Client: An aspartate on a loop, beside a largely nonpolar strand, marks this site on a response regulatory domain-containing protein from Actinomycetota.

The target is: MGAMSDVVKHESGDVSVRKARILLYSDDRNVREKVRFAVGPTTHGQPIEWTETATHAAVTERLDNGTFDLVILDGEAAKVGGMAVARQMKHELYACPPILLLVGRPGDAWLATWSEADAAVSHPLDPFVVRDAVDSFFAPATA

The starting nanobody is: QVQLQESGGGLVQPGGSLRLSCAASGTSFSYGVMGWYRQAPGKERELVASISLAGRTNYAESVEGRFTISRDNVKNTLYLQMNSLKPEDTAMYYCRDKISGSWGQGTQVTVSS

Backbone model:
Amino acid sequence: MGAMSDVVKHESGDVSVRKARILLYSDDRNVREKVRFAVGPTTHGQPIEWTETATHAAVTERLDNGTFDLVILDGEAAKVGGMAVARQMKHELYACPPILLLVGRPGDAWLATWSEADAAVSHPLDPFVVRDAVDSFFAPATA
Amino acid sequence: QVQLQESGGGLVQPGGSLRLSCAASGTSFSYGVMGWYRQAPGKERELVASISLAGRTNYAESVEGRFTISRDNVKNTLYLQMNSLKPEDTAMYYCRDKISGSWGQGTQVTVSS
């Protein structure tokens, strides 16, 4: 009688290390740098692949040509604010990625809800709050 | 400062249902992902479910299909509908604002015959 062998395909610790793809929109380079510095290179140990954009047209082009796990929109962007971009994304994308909106002040949270953003963080950006907000969209490796 | 108050816990038989509520109040409106956590005796607190401002949800594998998280952004209230309860679901359940890090005081759920 042939042995019933049970060959288990074992995942190594490095199998399927997928990067978290994050699109970051602000016309202000300092805002983009503050966000990236606050979050750092990983979220819950998952490496992050950042795509930075400074214009609405660049946001549209990147969304048309790629997929993202999180989109961070600066609601204070000078020419086209992140709320307008968020509403356009919700209207135009089949599967709109989660949206983190950077709002001008804490009292603007109602407007973030109205724009259907998934979360909001107010300016001036607190690095711990920004990091926690980004981390809230990703599962810990063991959870 | 955000204050969170849970309610709706209690004693229920296996297979029963409970609905937990978490009222959020304070000087700031919650902008973020909210979660339910639980802690059984002798265990670490673990995430049960989370929900974003726009209604995106995540569930622990152990409760998926049985528990439903929801929120009312007008009332600032978070809910957890727990169906098909098992003795293993016995724990103190906590509401959390994941961005501010604030926790509620907890509500006890006990599932036993």

How do they meet?

Consultant: The structures are computed, and each outcome comes from a prediction of the interface, with nothing measured. Numbering runs sequentially along each chain, without an antibody scheme. That aspartate is the target's D118, surrounded by S52, L53, A54 and R56 of the binder's CDR2 loop. CDR1 reaches the target's strand at A120, and both CDR1 and CDR3 touch the helix carrying target A133 and S136.

Client: The first round makes the binder swaps Y31F and S52D. Y31 rests on target A109 and pairs backbones with A120, while S52 hydrogen-bonds to D118. What happens?

Consultant: Predicted affinity is about unchanged, so the starting design remains the current lead. F31 keeps the backbone bond and adds target P106, while D52 puts a negative charge near D118. The pose shifts, and new contacts may offset that repulsion.

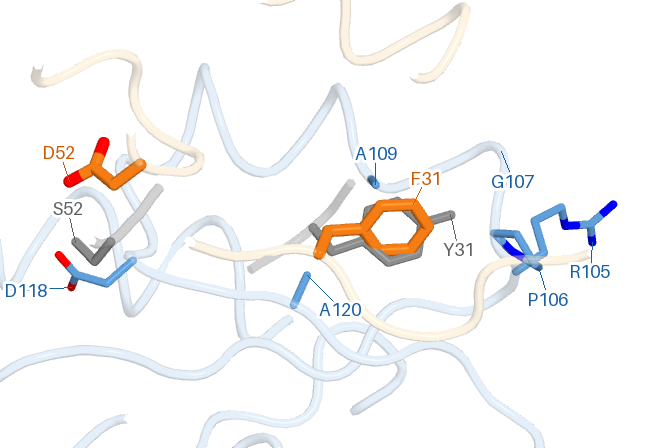
Y31F and S52D near target A109, D118 and A120, with old side chains gray, new ones orange and target residues blue. The close-ups each come from a single predicted structure, whose polar contacts are dashed; the discussion ignores those that don't recur across predictions.

Client: What about F29P, V33R and A54V? F29 has no steady partner, V33 lies against target S136 and F137, and A54 against D118.

Consultant: Predicted affinity falls sharply. No reliable pose emerges, so the cause is uncertain, though a long, charged arginine may fit poorly where valine meets F137.

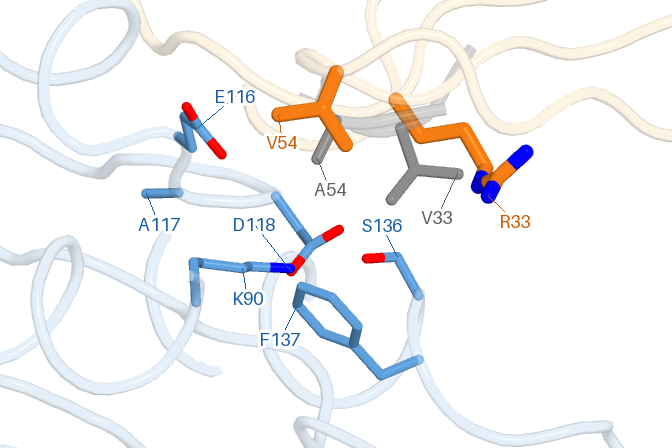
A54V and V33R near target D118, S136 and F137.

Client: And F29L, R56G and I99F? F29 is free of the target, and I99 touches target A133. R56 forms a salt bridge with D118 and hydrogen-bonds to the target backbone at C96 and P97.

Consultant: This is a far poorer predicted binder, with no dependable placement. Glycine cannot supply the arginine's side-chain bonds, a plausible cost, but the other swaps may contribute.

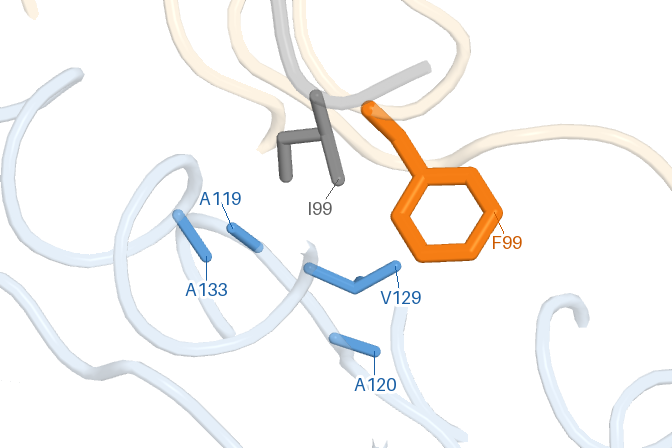
I99F laid onto the earlier pose, near target A120, V129 and A133.

Client: Next come S52T and K98S. S52 bonds to target D118, and K98 in CDR3 leans on S136.

Consultant: The modelled interaction gets stronger, and both swaps enter the current lead. T52 keeps the hydrogen bond, while S98 only grazes target D132, A133 and S136. Threonine may steady CDR2, or removing the long lysine may ease the fit against the helix.

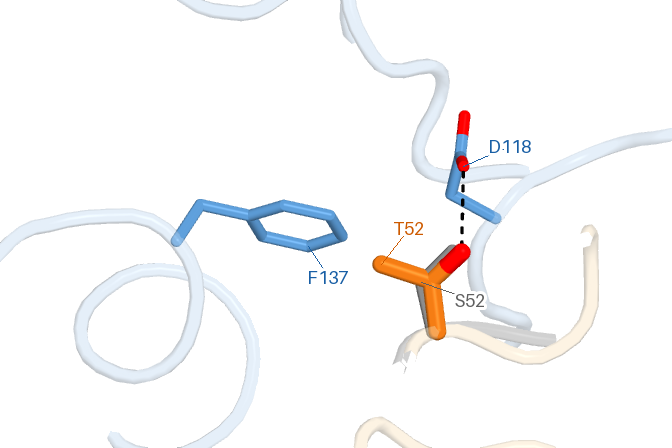
S52T beside target D118 and F137.

Client: What does A54N do on that background? A54 sits against target D118.

Consultant: It brings a large predicted loss. The binder has no convincing pose, so there are no contacts to explain why.

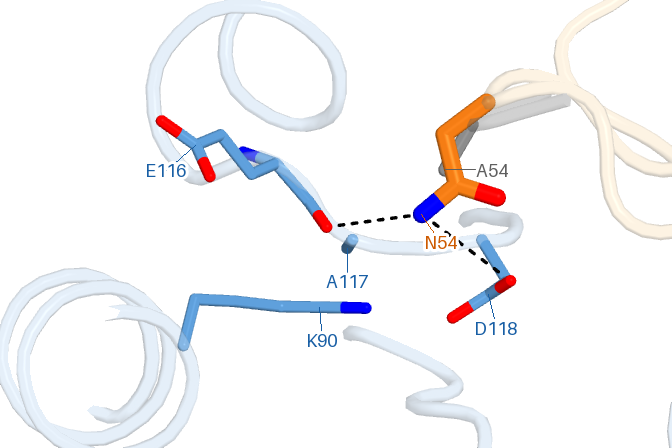
A54N near target K90, E116 and D118.

Client: How about Y31V, G32W and R96E? Y31 now touches target W110 as well as A109 and A120, G32 brushes A119, and the binder's R96 forms a salt bridge with target D132.

Consultant: Together they are expected to reduce affinity greatly, and the pose is unresolved. Glutamate would face another acid, and tryptophan may crowd the strand, but neither is tested alone.

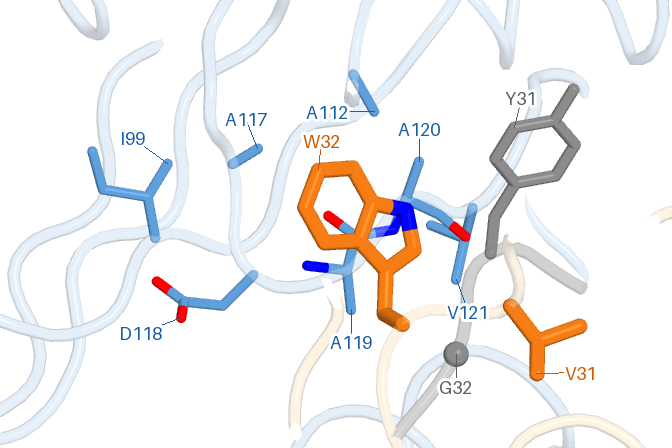
G32W and Y31V laid onto the earlier pose, near target A112, A119 and A120.

Client: Now A54N comes with I99W and G101N. A54 touches target D118, I99 only skims A120, V121, V129 and A133, and G101 hardly reaches D132.

Consultant: Predicted affinity rises, and all three are carried forward. W99 spreads over target V103, P106, A109 and A120 to S122, a mostly nonpolar patch suited to a broad ring. N101 meets V129, and N54 hydrogen-bonds to D118 as T52 loses that bond. The pose shifts, bringing the binder's framework L47 onto target H44 and P140. Since A54N alone is a loss, its effect appears to depend on its companions.

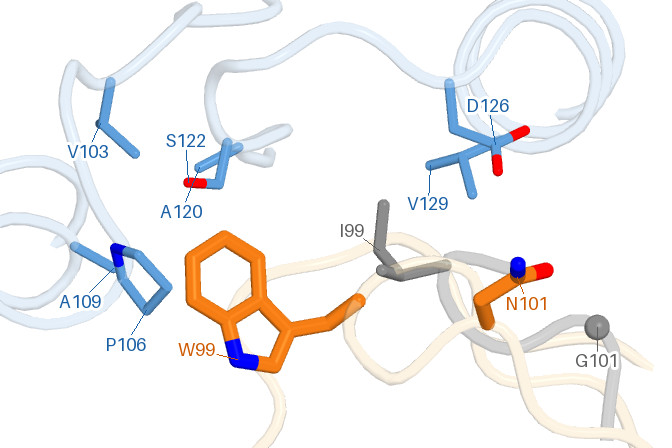
I99W and G101N near target V103, P106, A120 and V129.

Client: Then S98T? S98 makes only glancing contact with target V129 and A133.

Consultant: That is a large predicted gain, and it joins the current lead. T98 settles against target D132 and A133, and the binder's R56 picks up target F137. The added methyl group probably fills space along the helix that serine leaves open.

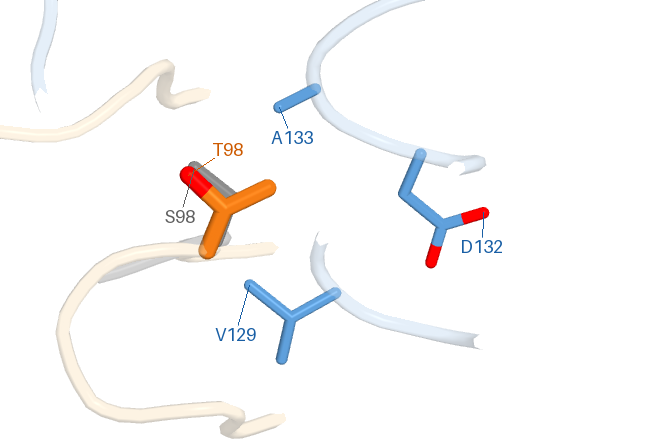
S98T beside target V129, D132 and A133.

Client: What of V33Y and N58P? V33 contacts target S136 and F137, and N58 in CDR2 hydrogen-bonds to the backbone of S136 and F138.

Consultant: The modelled interaction gets much weaker, with no trustworthy pose. Proline cannot donate hydrogen bonds, and tyrosine may be too large for the valine's place.

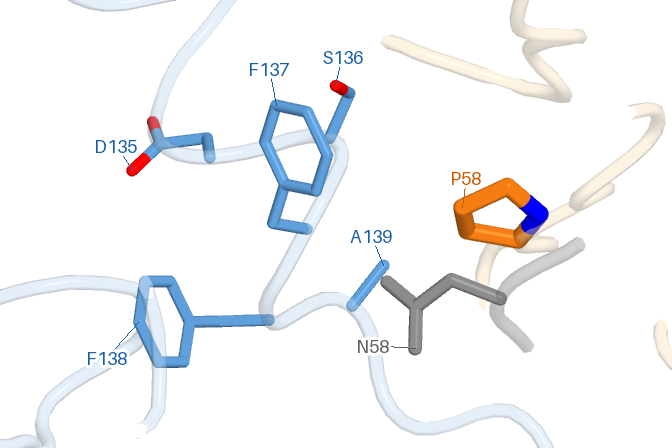
N58P near target S136, F138 and A139.

Client: And G32M with W99E? G32 lightly touches target A119 and A120, and W99 covers the nonpolar patch.

Consultant: Predicted affinity drops steeply, and the binder cannot be placed reliably. Burying a charge on that patch is probably costly, and methionine may lack room beside the strand.

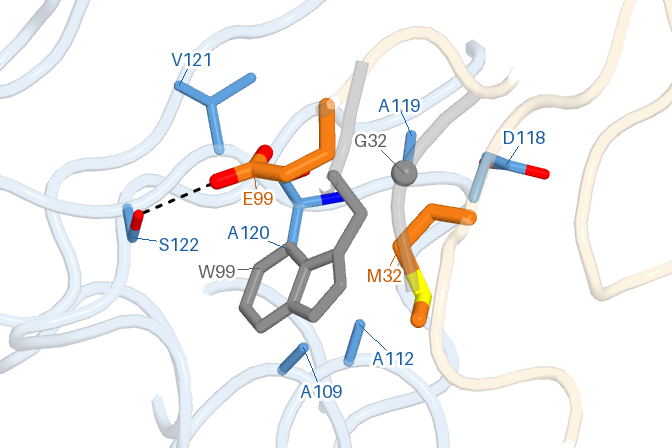
W99E and G32M near target A109, A119, A120 and V121.

Client: What about W99N alone, replacing the ring that spans target V103, P106, A109 and the strand?

Consultant: The predicted loss is large. N99 hydrogen-bonds to the backbone of target A120 but gives up the ring's packing, and the binder's N101 leaves V129. This single swap suggests that a polar bond cannot replace broad nonpolar coverage here.

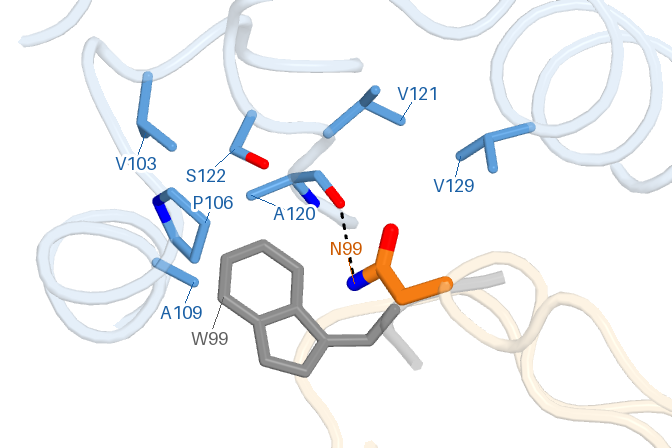
W99N near target V103, P106, A109 and A120.

Client: And Y31F alone? Y31 lies on target A109 and bonds through its backbone to A120.

Consultant: Predicted affinity holds about level, and the current lead keeps tyrosine. F31 makes the same contacts, so the hydroxyl seems dispensable.

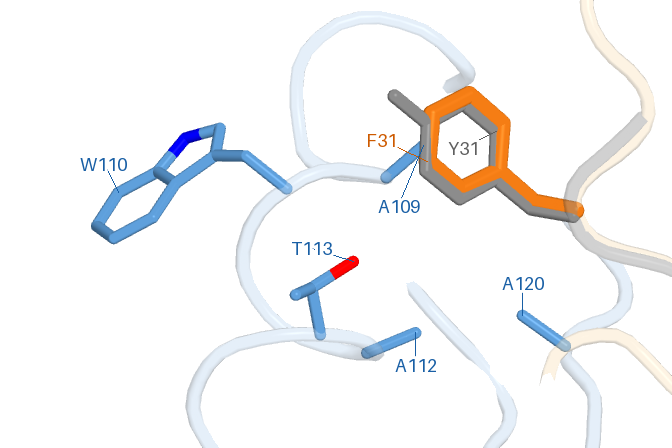
Y31F near target A109, W110 and A120.

Client: Another round combines Y31A, S50Q and W99I. Y31 touches target A109, S50 in CDR2 hydrogen-bonds to the backbone of S136, and W99 occupies the patch.

Consultant: The result is a much poorer predicted binder without a settled pose. Shrinking both aromatic residues probably sacrifices packing, and glutamine may be too long to reproduce the serine's bond.

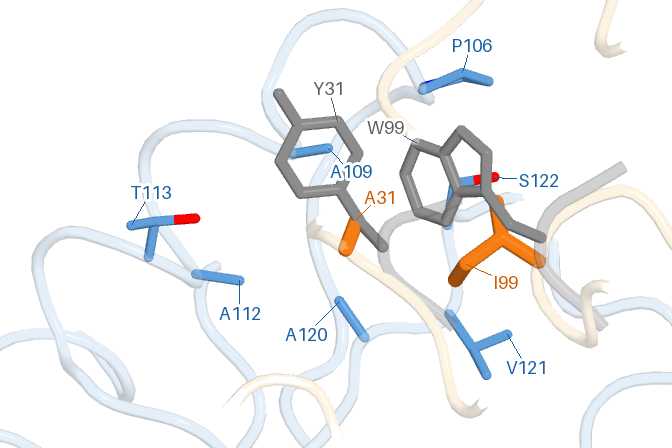
W99I and Y31A near target P106, A109 and A120.

Client: How do Y31N, N58G and R96K fare? Y31 rests on target A109, N58 bonds to S136 and F138, and R96 pairs with D132.

Consultant: They are expected to reduce affinity severely, and no clear pose forms. Lysine keeps the charge but has less reach, while the other swaps remove a ring and a bonding amide. Any of these could matter.

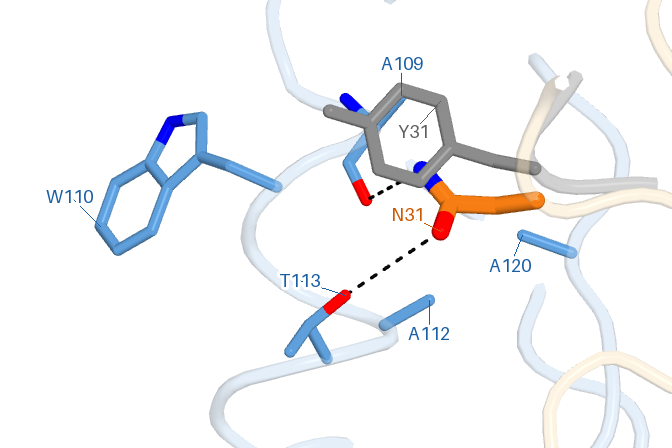
Y31N near target A109, W110 and A120.

Client: What about N54G and T98A? N54 hydrogen-bonds to target D118, and T98 sits against D132 and A133.

Consultant: Predicted affinity falls a long way, leaving the pose uncertain. Both swaps trim side chains that make contacts, which may loosen the hold on the loop and helix together.

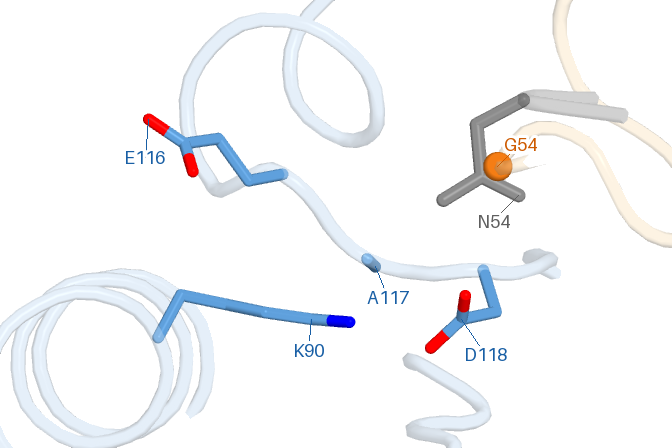
N54G near target K90, E116 and D118.

Client: Consider V33I, L53F and W99F. V33 meets target S136 and F137, L53 pairs backbones with D118, and W99 lies across the patch.

Consultant: The modelled interaction is far weaker. I33 adds target A119 and A133, and F53 reaches A112, T113 and A119 but lacks the backbone bond. F99 no longer reaches V103, and the binder's T98 loses D132. Those losses may outweigh the added packing.

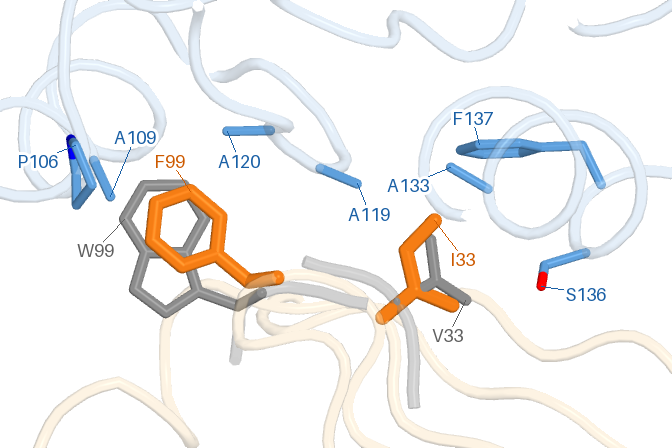
W99F and V33I near target P106, A120, A133 and F137.

Client: And Y31F, L53F and W99L? Y31 and L53 make backbone bonds to target A120 and D118 respectively, with W99 on the patch.

Consultant: It is a large predicted loss. F31 adds target W110, F53 again trades its backbone bond for packing, and L99 touches only A109 and V121. Since Y31F alone is neutral, the other two are the likelier causes.

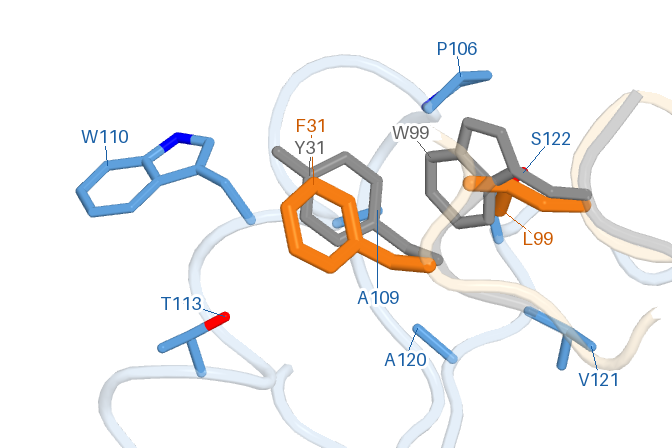
W99L and Y31F near target A109, W110 and V121.

Client: What happens with Y31Q, G32D and T52S? Y31 engages target A109 and A120, G32 grazes A119 and A120, and T52 touches D118 and F137.

Consultant: Predicted affinity is much lower. S52 keeps its partners and D32 hydrogen-bonds to the backbone of A120, but Q31 has no steady contact, and the binder's V33 leaves target S136 and F137. CDR1 seems to be seated less well.

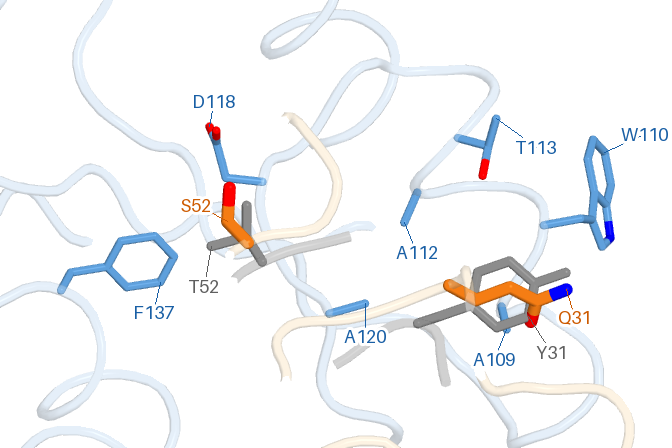
Y31Q and T52S near target A109, D118, A120 and F137.

Client: Which design comes out best overall?

Consultant: The one carrying S52T, A54N, K98T (by way of serine), I99W and G101N. It is a far better predicted binder than the start, with a confidently modelled interface.

Its sequence is: QVQLQESGGGLVQPGGSLRLSCAASGTSFSYGVMGWYRQAPGKERELVASITLNGRTNYAESVEGRFTISRDNVKNTLYLQMNSLKPEDTAMYYCRDTWSNSWGQGTQVTVSS

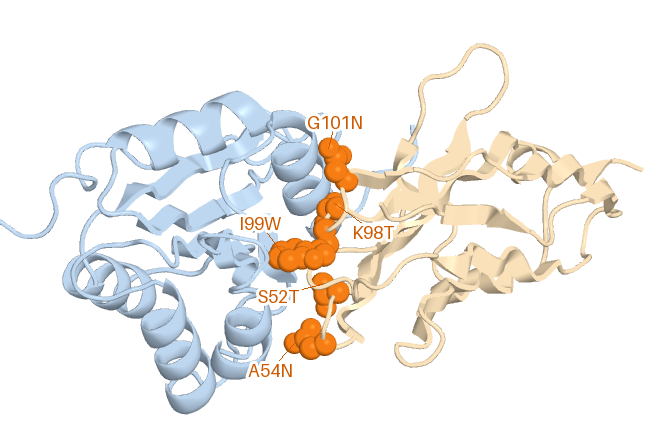
The whole final complex, with the target pale blue, the binder pale orange and side chains that differ from the start as orange spheres.

Client: So what does this target want from a binder?

Consultant: Most clearly, the predictions favor tryptophan at binder position 99, covering the nonpolar patch, and threonine at 98, fitted against the helix. Single swaps support both. At 31, tyrosine and phenylalanine serve about equally.

The remaining preferences rest on contacts and combined swaps. Around target D118, the predictions favor the binder's compact T52, the backbone bond of L53, the positive charge of R56 and the amide of N54, though that amide succeeds only alongside the CDR3 swaps. Along the target's helix and the loop beyond, they favor binder R96 opposite D132, a modest nonpolar V33, and hydrogen-bond donors at 50 and 58.

They argue against smaller or polar residues at binder position 99, losing the ring at 31, added bulk at 32, 33 or 53, and stripping away the side chains that bond to the target's acids and backbone.